# Tuning a nanobody against a HicB family antitoxin

The target is a HicB family antitoxin from a type II toxin-antitoxin system of Acidobacteriota.

Target sequence: MKNHVFNIVVEEDEHEDGRPAFRAYCPALESMGAATWGDTREEAIKHIGEVLHIIVDELSEEGKEIPPDALISSTRSSAVSVSV

Starting nanobody, numbered sequentially along the chain: QVQLQESGGGLVQAGGSLRLSCAASGRISNFLIVGWYRQAPGKERELVATIKKLGILNYADSVRGRFTIARDNAKNTVYLQMNSLNPEDTAVYYCNAYGSDRPAMGLADYWGQGTQVTVSS

Co-folded model of the target and the binder:
Amino acid sequence: MKNHVFNIVVEEDEHEDGRPAFRAYCPALESMGAATWGDTREEAIKHIGEVLHIIVDELSEEGKEIPPDALISSTRSSAVSVSV
Amino acid sequence: QVQLQESGGGLVQAGGSLRLSCAASGRISNFLIVGWYRQAPGKERELVATIKKLGILNYADSVRGRFTIARDNAKNTVYLQMNSLNPEDTAVYYCNAYGSDRPAMGLADYWGQGTQVTVSS
């Protein structure tokens, strides 16, 4: 089992009716679908971890490496860990 | 909320072909996994074919080599080309999409209403 720590951004967003929500995404993997939502910051972080798990599994099946800039640098404030 | 609508089902003789289409009201490219399932009378719904975001394909053993799934993001449509059909392929075929969805505030799983495929011997 290998753990990866991803560099993510969590930002304020809204439901369609304007109620507060949060969006979480991994910038380096956004084109691959690494973006999701949650009603709380904690839920959005949980959901982006689940999304990244699916994406990482697909990359592994194709024999592709995770882009290095998707992984945490020591200077970033937000992270999520994904096991493969 | 995303809605999926299947078309292209019908009656076909054994050995024939059909092409199923699934039109989505939301962007199909936003989903991590899209695909087709089927359910024959008295049986559980089973996976037929899926295509993941980056293009990885998965087919049930019973259809491998005969069925082809394809996604056309420009037309916002998923297709299932079914060749060399046999009576065991008779079922209701359902389109499915799984991925992040804003109205669901996370990951969601959407199903179409199904289209009947009947293969006569």

Nothing here is measured: every structure and effect on binding is a computed prediction.

## 1. R102G/L107E

Which way does binding move with R102G/L107E? In the starting nanobody's CDR3 loop, Arg102 forms a salt bridge with target Asp13, hydrogen-bonds to the Glu14 backbone and rests on Trp37. Leu107 touches target Glu50 and Val51.

Predicted binding falls sharply, and no reliable pose emerges. Losing the salt bridge and putting an acid beside Glu50 could both contribute. The starting design remains the reference, the best so far.

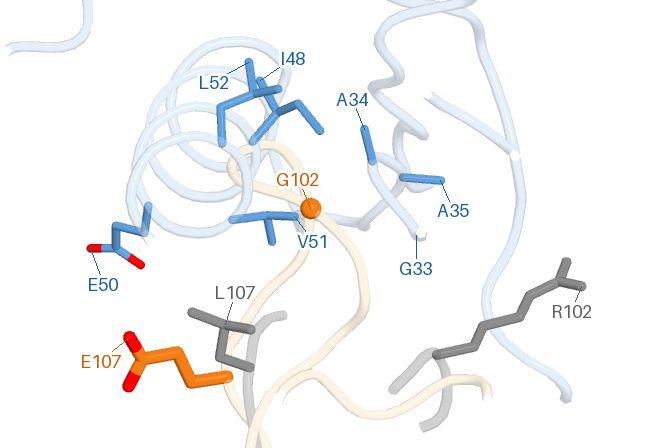
R102G/L107E laid onto the earlier pose near target Glu50 and Val51, with old side chains gray, new ones orange and target residues blue. In every panel, a dashed line is a polar contact in that particular model; only those that persist from model to model count as bonds in the text.

## 2. P103A

Can P103A be made without losing binding? Pro103, in CDR3, only grazes target Glu16.

Yes, predicted binding improves, making this the reference. Ala103 has no lasting target contact, and binder Lys52 loses its salt bridge to target Glu61, so the contacts do not explain the gain.

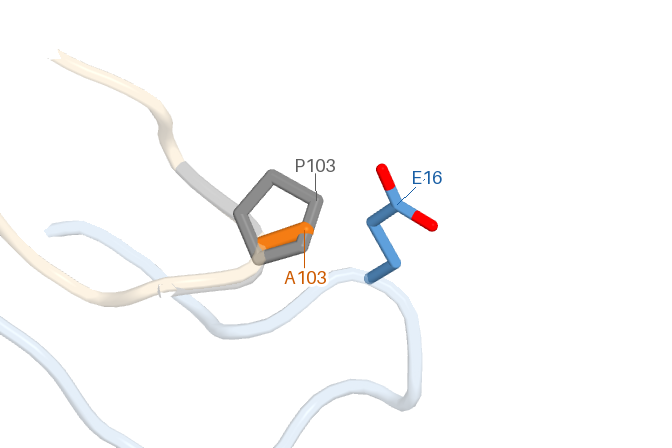
P103A beside target Glu16.

## 3. I56A/S100P

Should I56A/S100P be avoided? Ile56, in CDR2, touches target Glu58, Glu61 and Glu62. Ser100, in CDR3, hydrogen-bonds to target Thr36 and the Ala35 backbone, and touches Trp37.

No, the pair boosts predicted binding and is carried forward. Ala56 gives up only Glu61, which pairs with binder Lys52 again. Pro100 lies against target Ala35, Thr36 and Val51, while binder Gly106 gains a backbone hydrogen bond to Thr36. Proline may stiffen the loop in a useful shape, though neither replacement is tested alone.

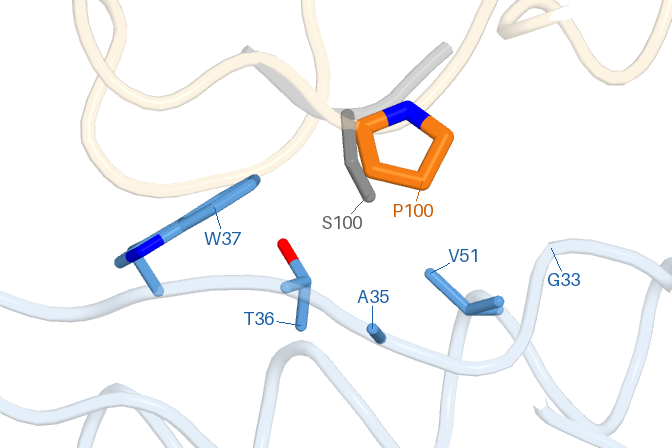
S100P near target Ala35, Thr36 and Val51.

## 4. R102K/L107I

Is R102K/L107I affinity-enhancing, affinity-reducing or neutral? Binder Arg102 engages target Asp13, Glu14 and Trp37, while Leu107 meets target Glu50 and Val51.

It is predicted to enhance affinity, and both replacements join the reference. The new residues keep the same partners. Elsewhere, binder Lys53 gains target Gly33, while binder Leu54 and Pro100 lose target Leu59 and Ala35, respectively. These shifts offer no clear explanation.

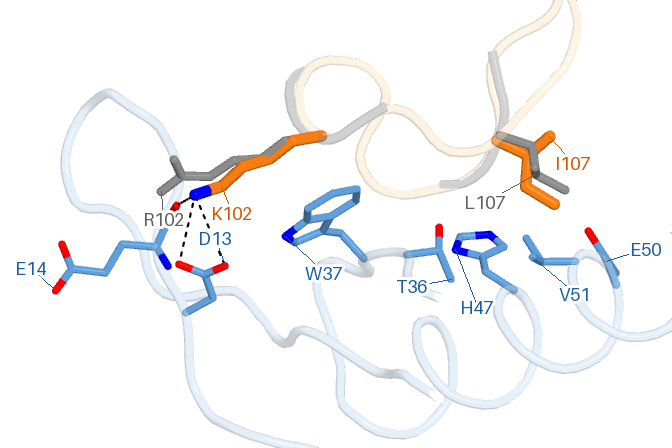
R102K/L107I with target Asp13, Trp37, Glu50 and Val51.

## 5. P100F/G106Y

Where does P100F/G106Y take binding? Binder Pro100 touches target Thr36 and Val51, and the backbone of Gly106, also in CDR3, bonds to Thr36.

Steeply downward in the prediction, with no dependable pose. Two aromatic rings may be too bulky where the loop runs close to the target.

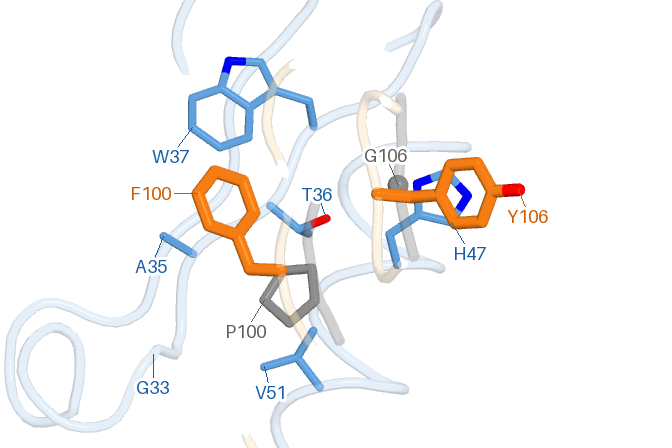
P100F/G106Y near target Thr36, His47 and Val51.

## 6. P100M/M105H

Does binding hold with P100M/M105H? Binder Pro100 meets target Thr36 and Val51. Met105, in CDR3, nestles among target His15, Ala21, Trp37, Gly38 and Asp39, with a backbone hydrogen bond to His47.

No, predicted binding drops heavily. Met100 adds target Gly33. His105 hydrogen-bonds to Asp39 but otherwise retains only His15. A polar ring probably fills this site less well than flexible methionine, though losing proline may also matter.

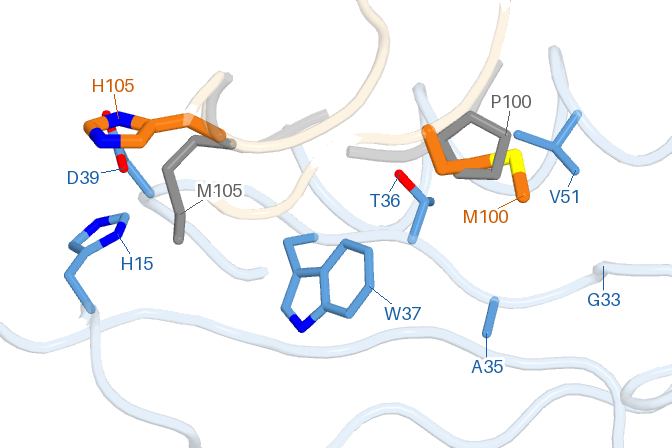
P100M/M105H with target His15, Thr36, Trp37 and Asp39.

## 7. L54R/K102R

Is L54R/K102R one to avoid? Leu54, in CDR2, touches target Met32 and Glu58, while binder Lys102 engages target Asp13, Glu14 and Trp37.

Yes, modelled binding drops. Arg102 keeps those partners. Arg54 gains a salt bridge to target Glu62 but approaches positively charged Lys64, and binder Lys53 loses its backbone hydrogen bond to Glu58. Those costs may outweigh the new bridge.

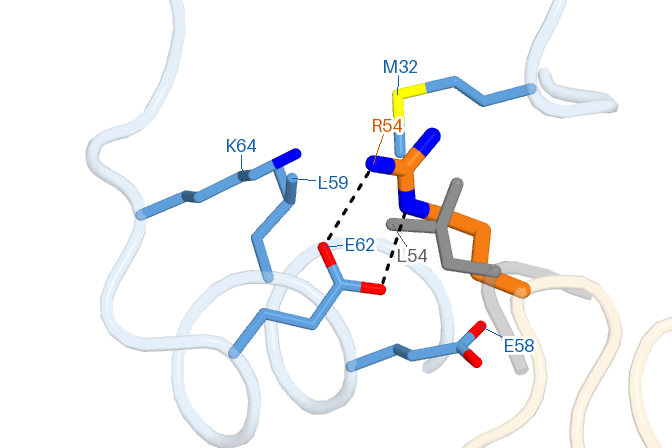
L54R near target Met32, Glu58, Glu62 and Lys64.

## 8. K52D

How should K52D be classified? Lys52, in CDR2, leans on target Glu58 and forms a salt bridge with Glu61.

As affinity-reducing, by prediction. Asp52 loses the bridge and sits near target Glu58 and Glu62, probably repelled by this acidic helix. Binder Lys53 also loses its bond to Glu58.

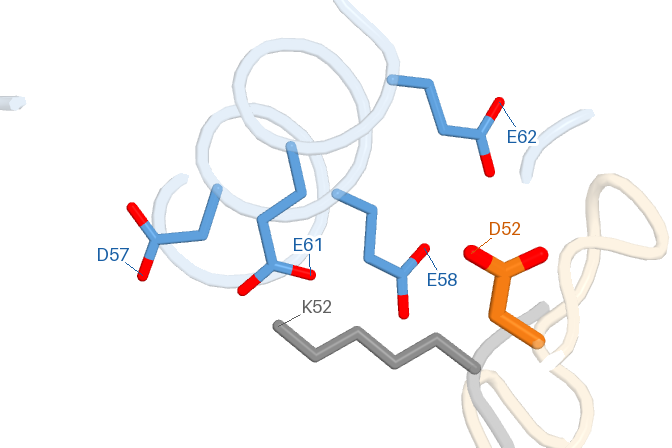
K52D beside target Glu58, Glu61 and Glu62.

## 9. L54V

Which direction does binding take with L54V? Binder Leu54 rests against target Met32 and Glu58, and its backbone bonds to the latter.

Predicted binding moves downward. Val54 keeps these contacts, but neighboring Lys53 loses its bond to Glu58, as in the arginine variant. Leucine may position this loop better than either alternative.

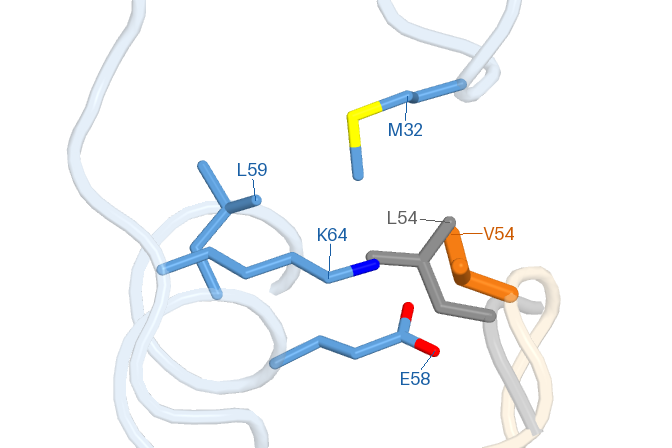
L54V with target Met32 and Glu58.

## 10. G55S

Can G55S go in without costing binding? Gly55, in CDR2, makes a backbone hydrogen bond to target Glu58.

Yes, binding is expected to hold about steady, and the reference is unchanged. Ser55 keeps the bond, presumably because it needs only the backbone.

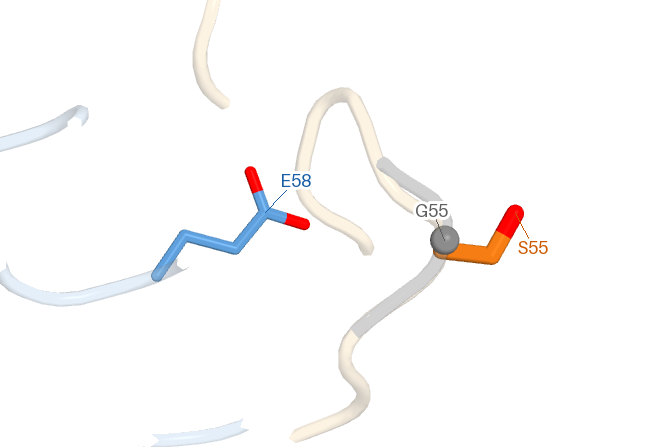
G55S beside target Glu58.

## 11. P100W

Should a designer pass over P100W? Binder Pro100 sits against target Thr36 and Val51.

Yes, predicted binding is far weaker, and no pose can be trusted. As with the phenylalanine and methionine variants, added bulk or lost rigidity is a plausible cause, and here position 100 alone is responsible.

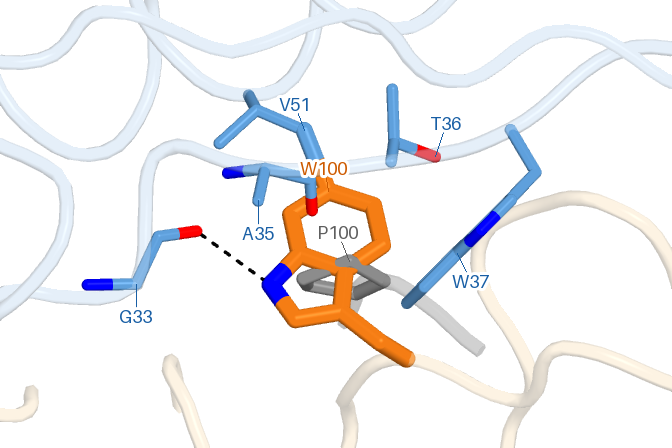
P100W near target Thr36, Trp37 and Val51.

## 12. K102L

Does K102L raise affinity, lower it or leave it alone? Binder Lys102 pairs with target Asp13, bonds to the Glu14 backbone and lies on Trp37.

It lowers computed affinity. Leu102 retains only Trp37, suggesting that this hydrophobic contact cannot make up for the lost polar ones.

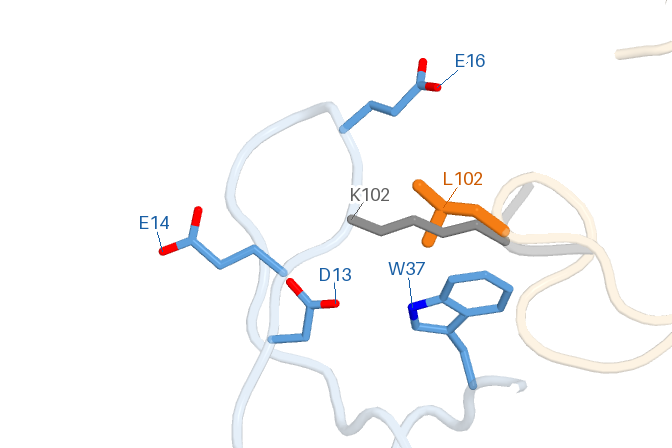
K102L with target Asp13, Glu14 and Trp37.

## 13. K102Y

How does binding shift with K102Y? This replaces the same binder lysine, which contacts target Asp13, Glu14 and Trp37.

Predicted binding stays roughly flat, so the reference keeps lysine. Tyr102 loses the salt bridge but hydrogen-bonds to the backbones of target Glu14 and Glu16, touching both along with His15 and Trp37. These contacts probably compensate in a way leucine cannot.

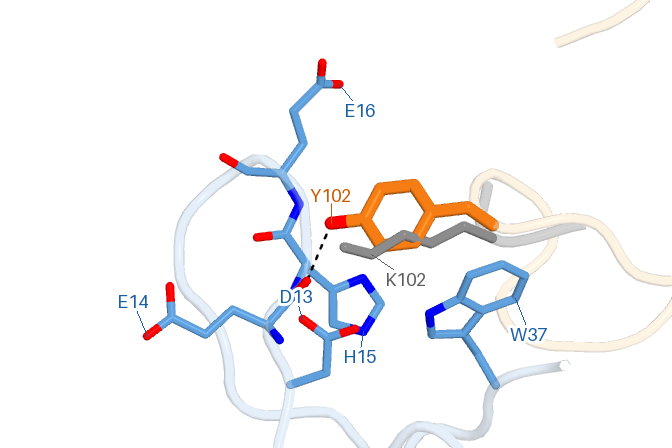
K102Y among target Glu14, His15, Glu16 and Trp37.

## 14. L32M/Y98I

Is binding preserved with L32M/Y98I? Leu32, in CDR1, covers target Val51, Ile54 and Ile55. Tyr98, in CDR3, also touches Ile54.

No, binding is predicted to drop. The binder's new Met32 keeps leucine's partners, but Ile98 makes no persistent contact. Poorer coverage of this hydrophobic helix face is a likely cause, although either replacement could contribute.

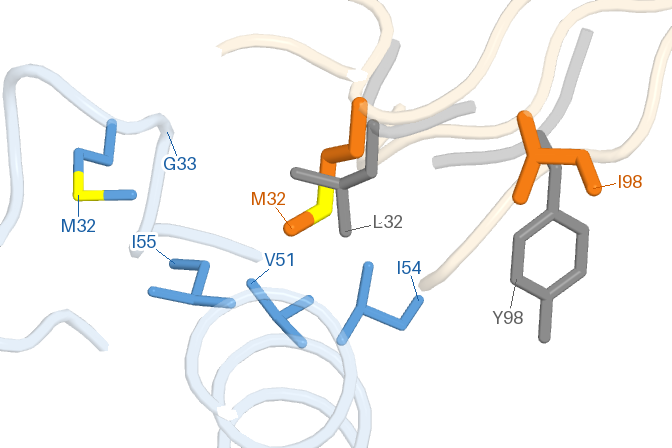
L32M/Y98I near target Val51, Ile54 and Ile55.

## 15. G106S

Should G106S be left out? Binder Gly106 hydrogen-bonds through its backbone to target Thr36.

Yes, modelled binding weakens. Ser106 loses that bond and merely brushes the target. Binder Lys102 and Met105 also lose their hydrogen bonds to target Glu14 and His47, respectively, suggesting that glycine permits a loop shape its neighbors depend on.

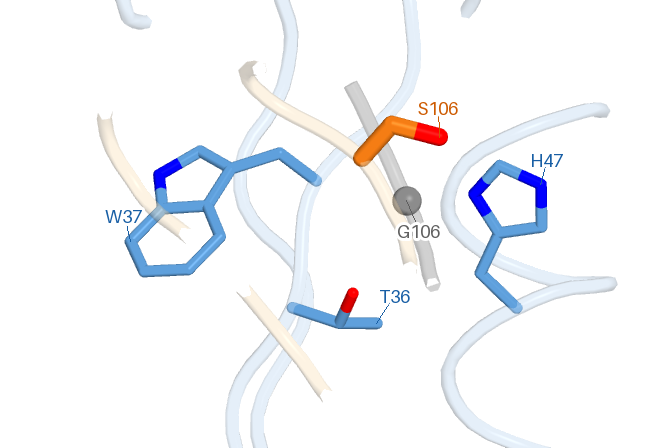
G106S with target Thr36, Trp37 and His47.

## 16. L32Y/G55H

Is L32Y/G55H enhancing, reducing or neutral? Binder Leu32 touches target Val51, Ile54 and Ile55, while the backbone of binder Gly55 bonds to target Glu58.

It strongly reduces predicted affinity. His55 keeps the bond. Tyr32 hydrogen-bonds to the target's Gly33 backbone but leaves Ile55, and binder Ile33 and Pro100 lose target Ile54 and Thr36, respectively. Either larger residue might be shifting the loops.

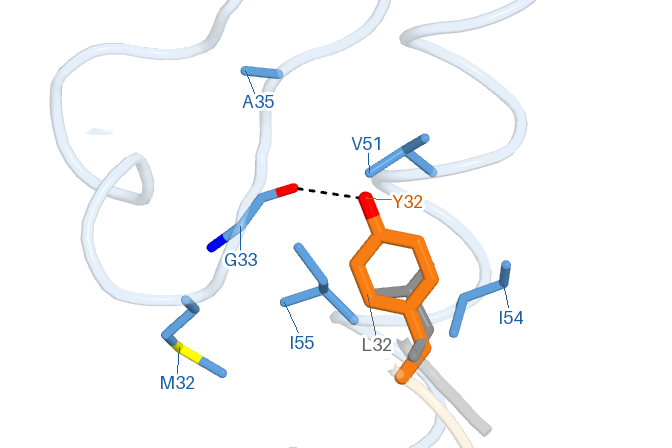
L32Y near target Gly33, Val51, Ile54 and Ile55.

## 17. K52Y/M105G

Which way does K52Y/M105G send binding? Binder Lys52 engages target Glu58 and Glu61, while Met105 fills the site around target His15 and Trp37.

Downward, in the prediction. Tyr52 touches target Ile54 and Glu58 without a salt bridge, Gly105 hardly reaches the target, and binder Lys53 loses its bond to Glu58. Both the missing charge and the vacated site could be responsible.

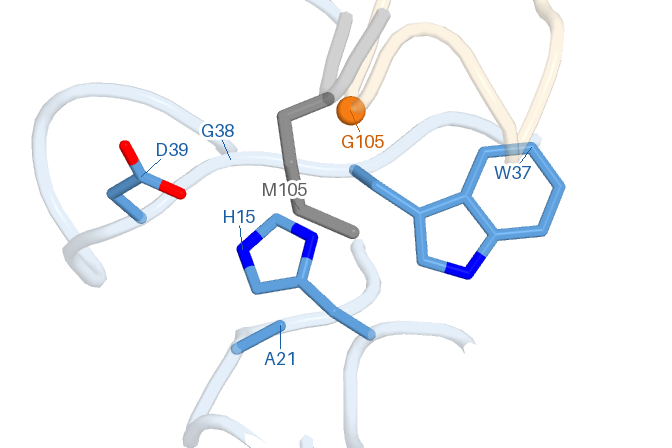
M105G with target His15, Ala21, Trp37 and Asp39.

## What this target wants

The best design comes from trial 4 and carries I56A/S100P/R102K/P103A/L107I. It has a confidently modelled interface and is predicted to bind far better than the start.

Final sequence: QVQLQESGGGLVQAGGSLRLSCAASGRISNFLIVGWYRQAPGKERELVATIKKLGALNYADSVRGRFTIARDNAKNTVYLQMNSLNPEDTAVYYCNAYGPDKAAMGIADYWGQGTQVTVSS

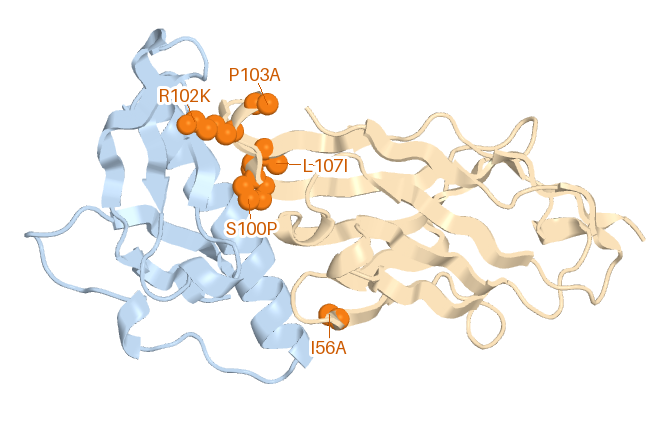
The final complex, with the target pale blue, the binder pale orange and side chains that differ from the start as orange spheres.

Along the target's helix, the predictions favor binder Leu32, Ile33, Tyr98 and Ile107 covering the hydrophobic face. At its acidic end, they favor a positive charge at binder position 52, leucine at 54 and small residues at 55 and 56, with the CDR2 backbone bonded to target Glu58.

In CDR3, they favor compact proline at 100, alanine over proline at 103, flexible, hydrophobic methionine at 105 and glycine at 106. Position 102 suits a side chain that both lies on target Trp37 and makes polar contacts, as lysine and tyrosine do.

They argue against bulk at binder position 100, an acid at 52, a purely hydrophobic residue at 102, and replacements that cost either loop its backbone hydrogen bonds to the target.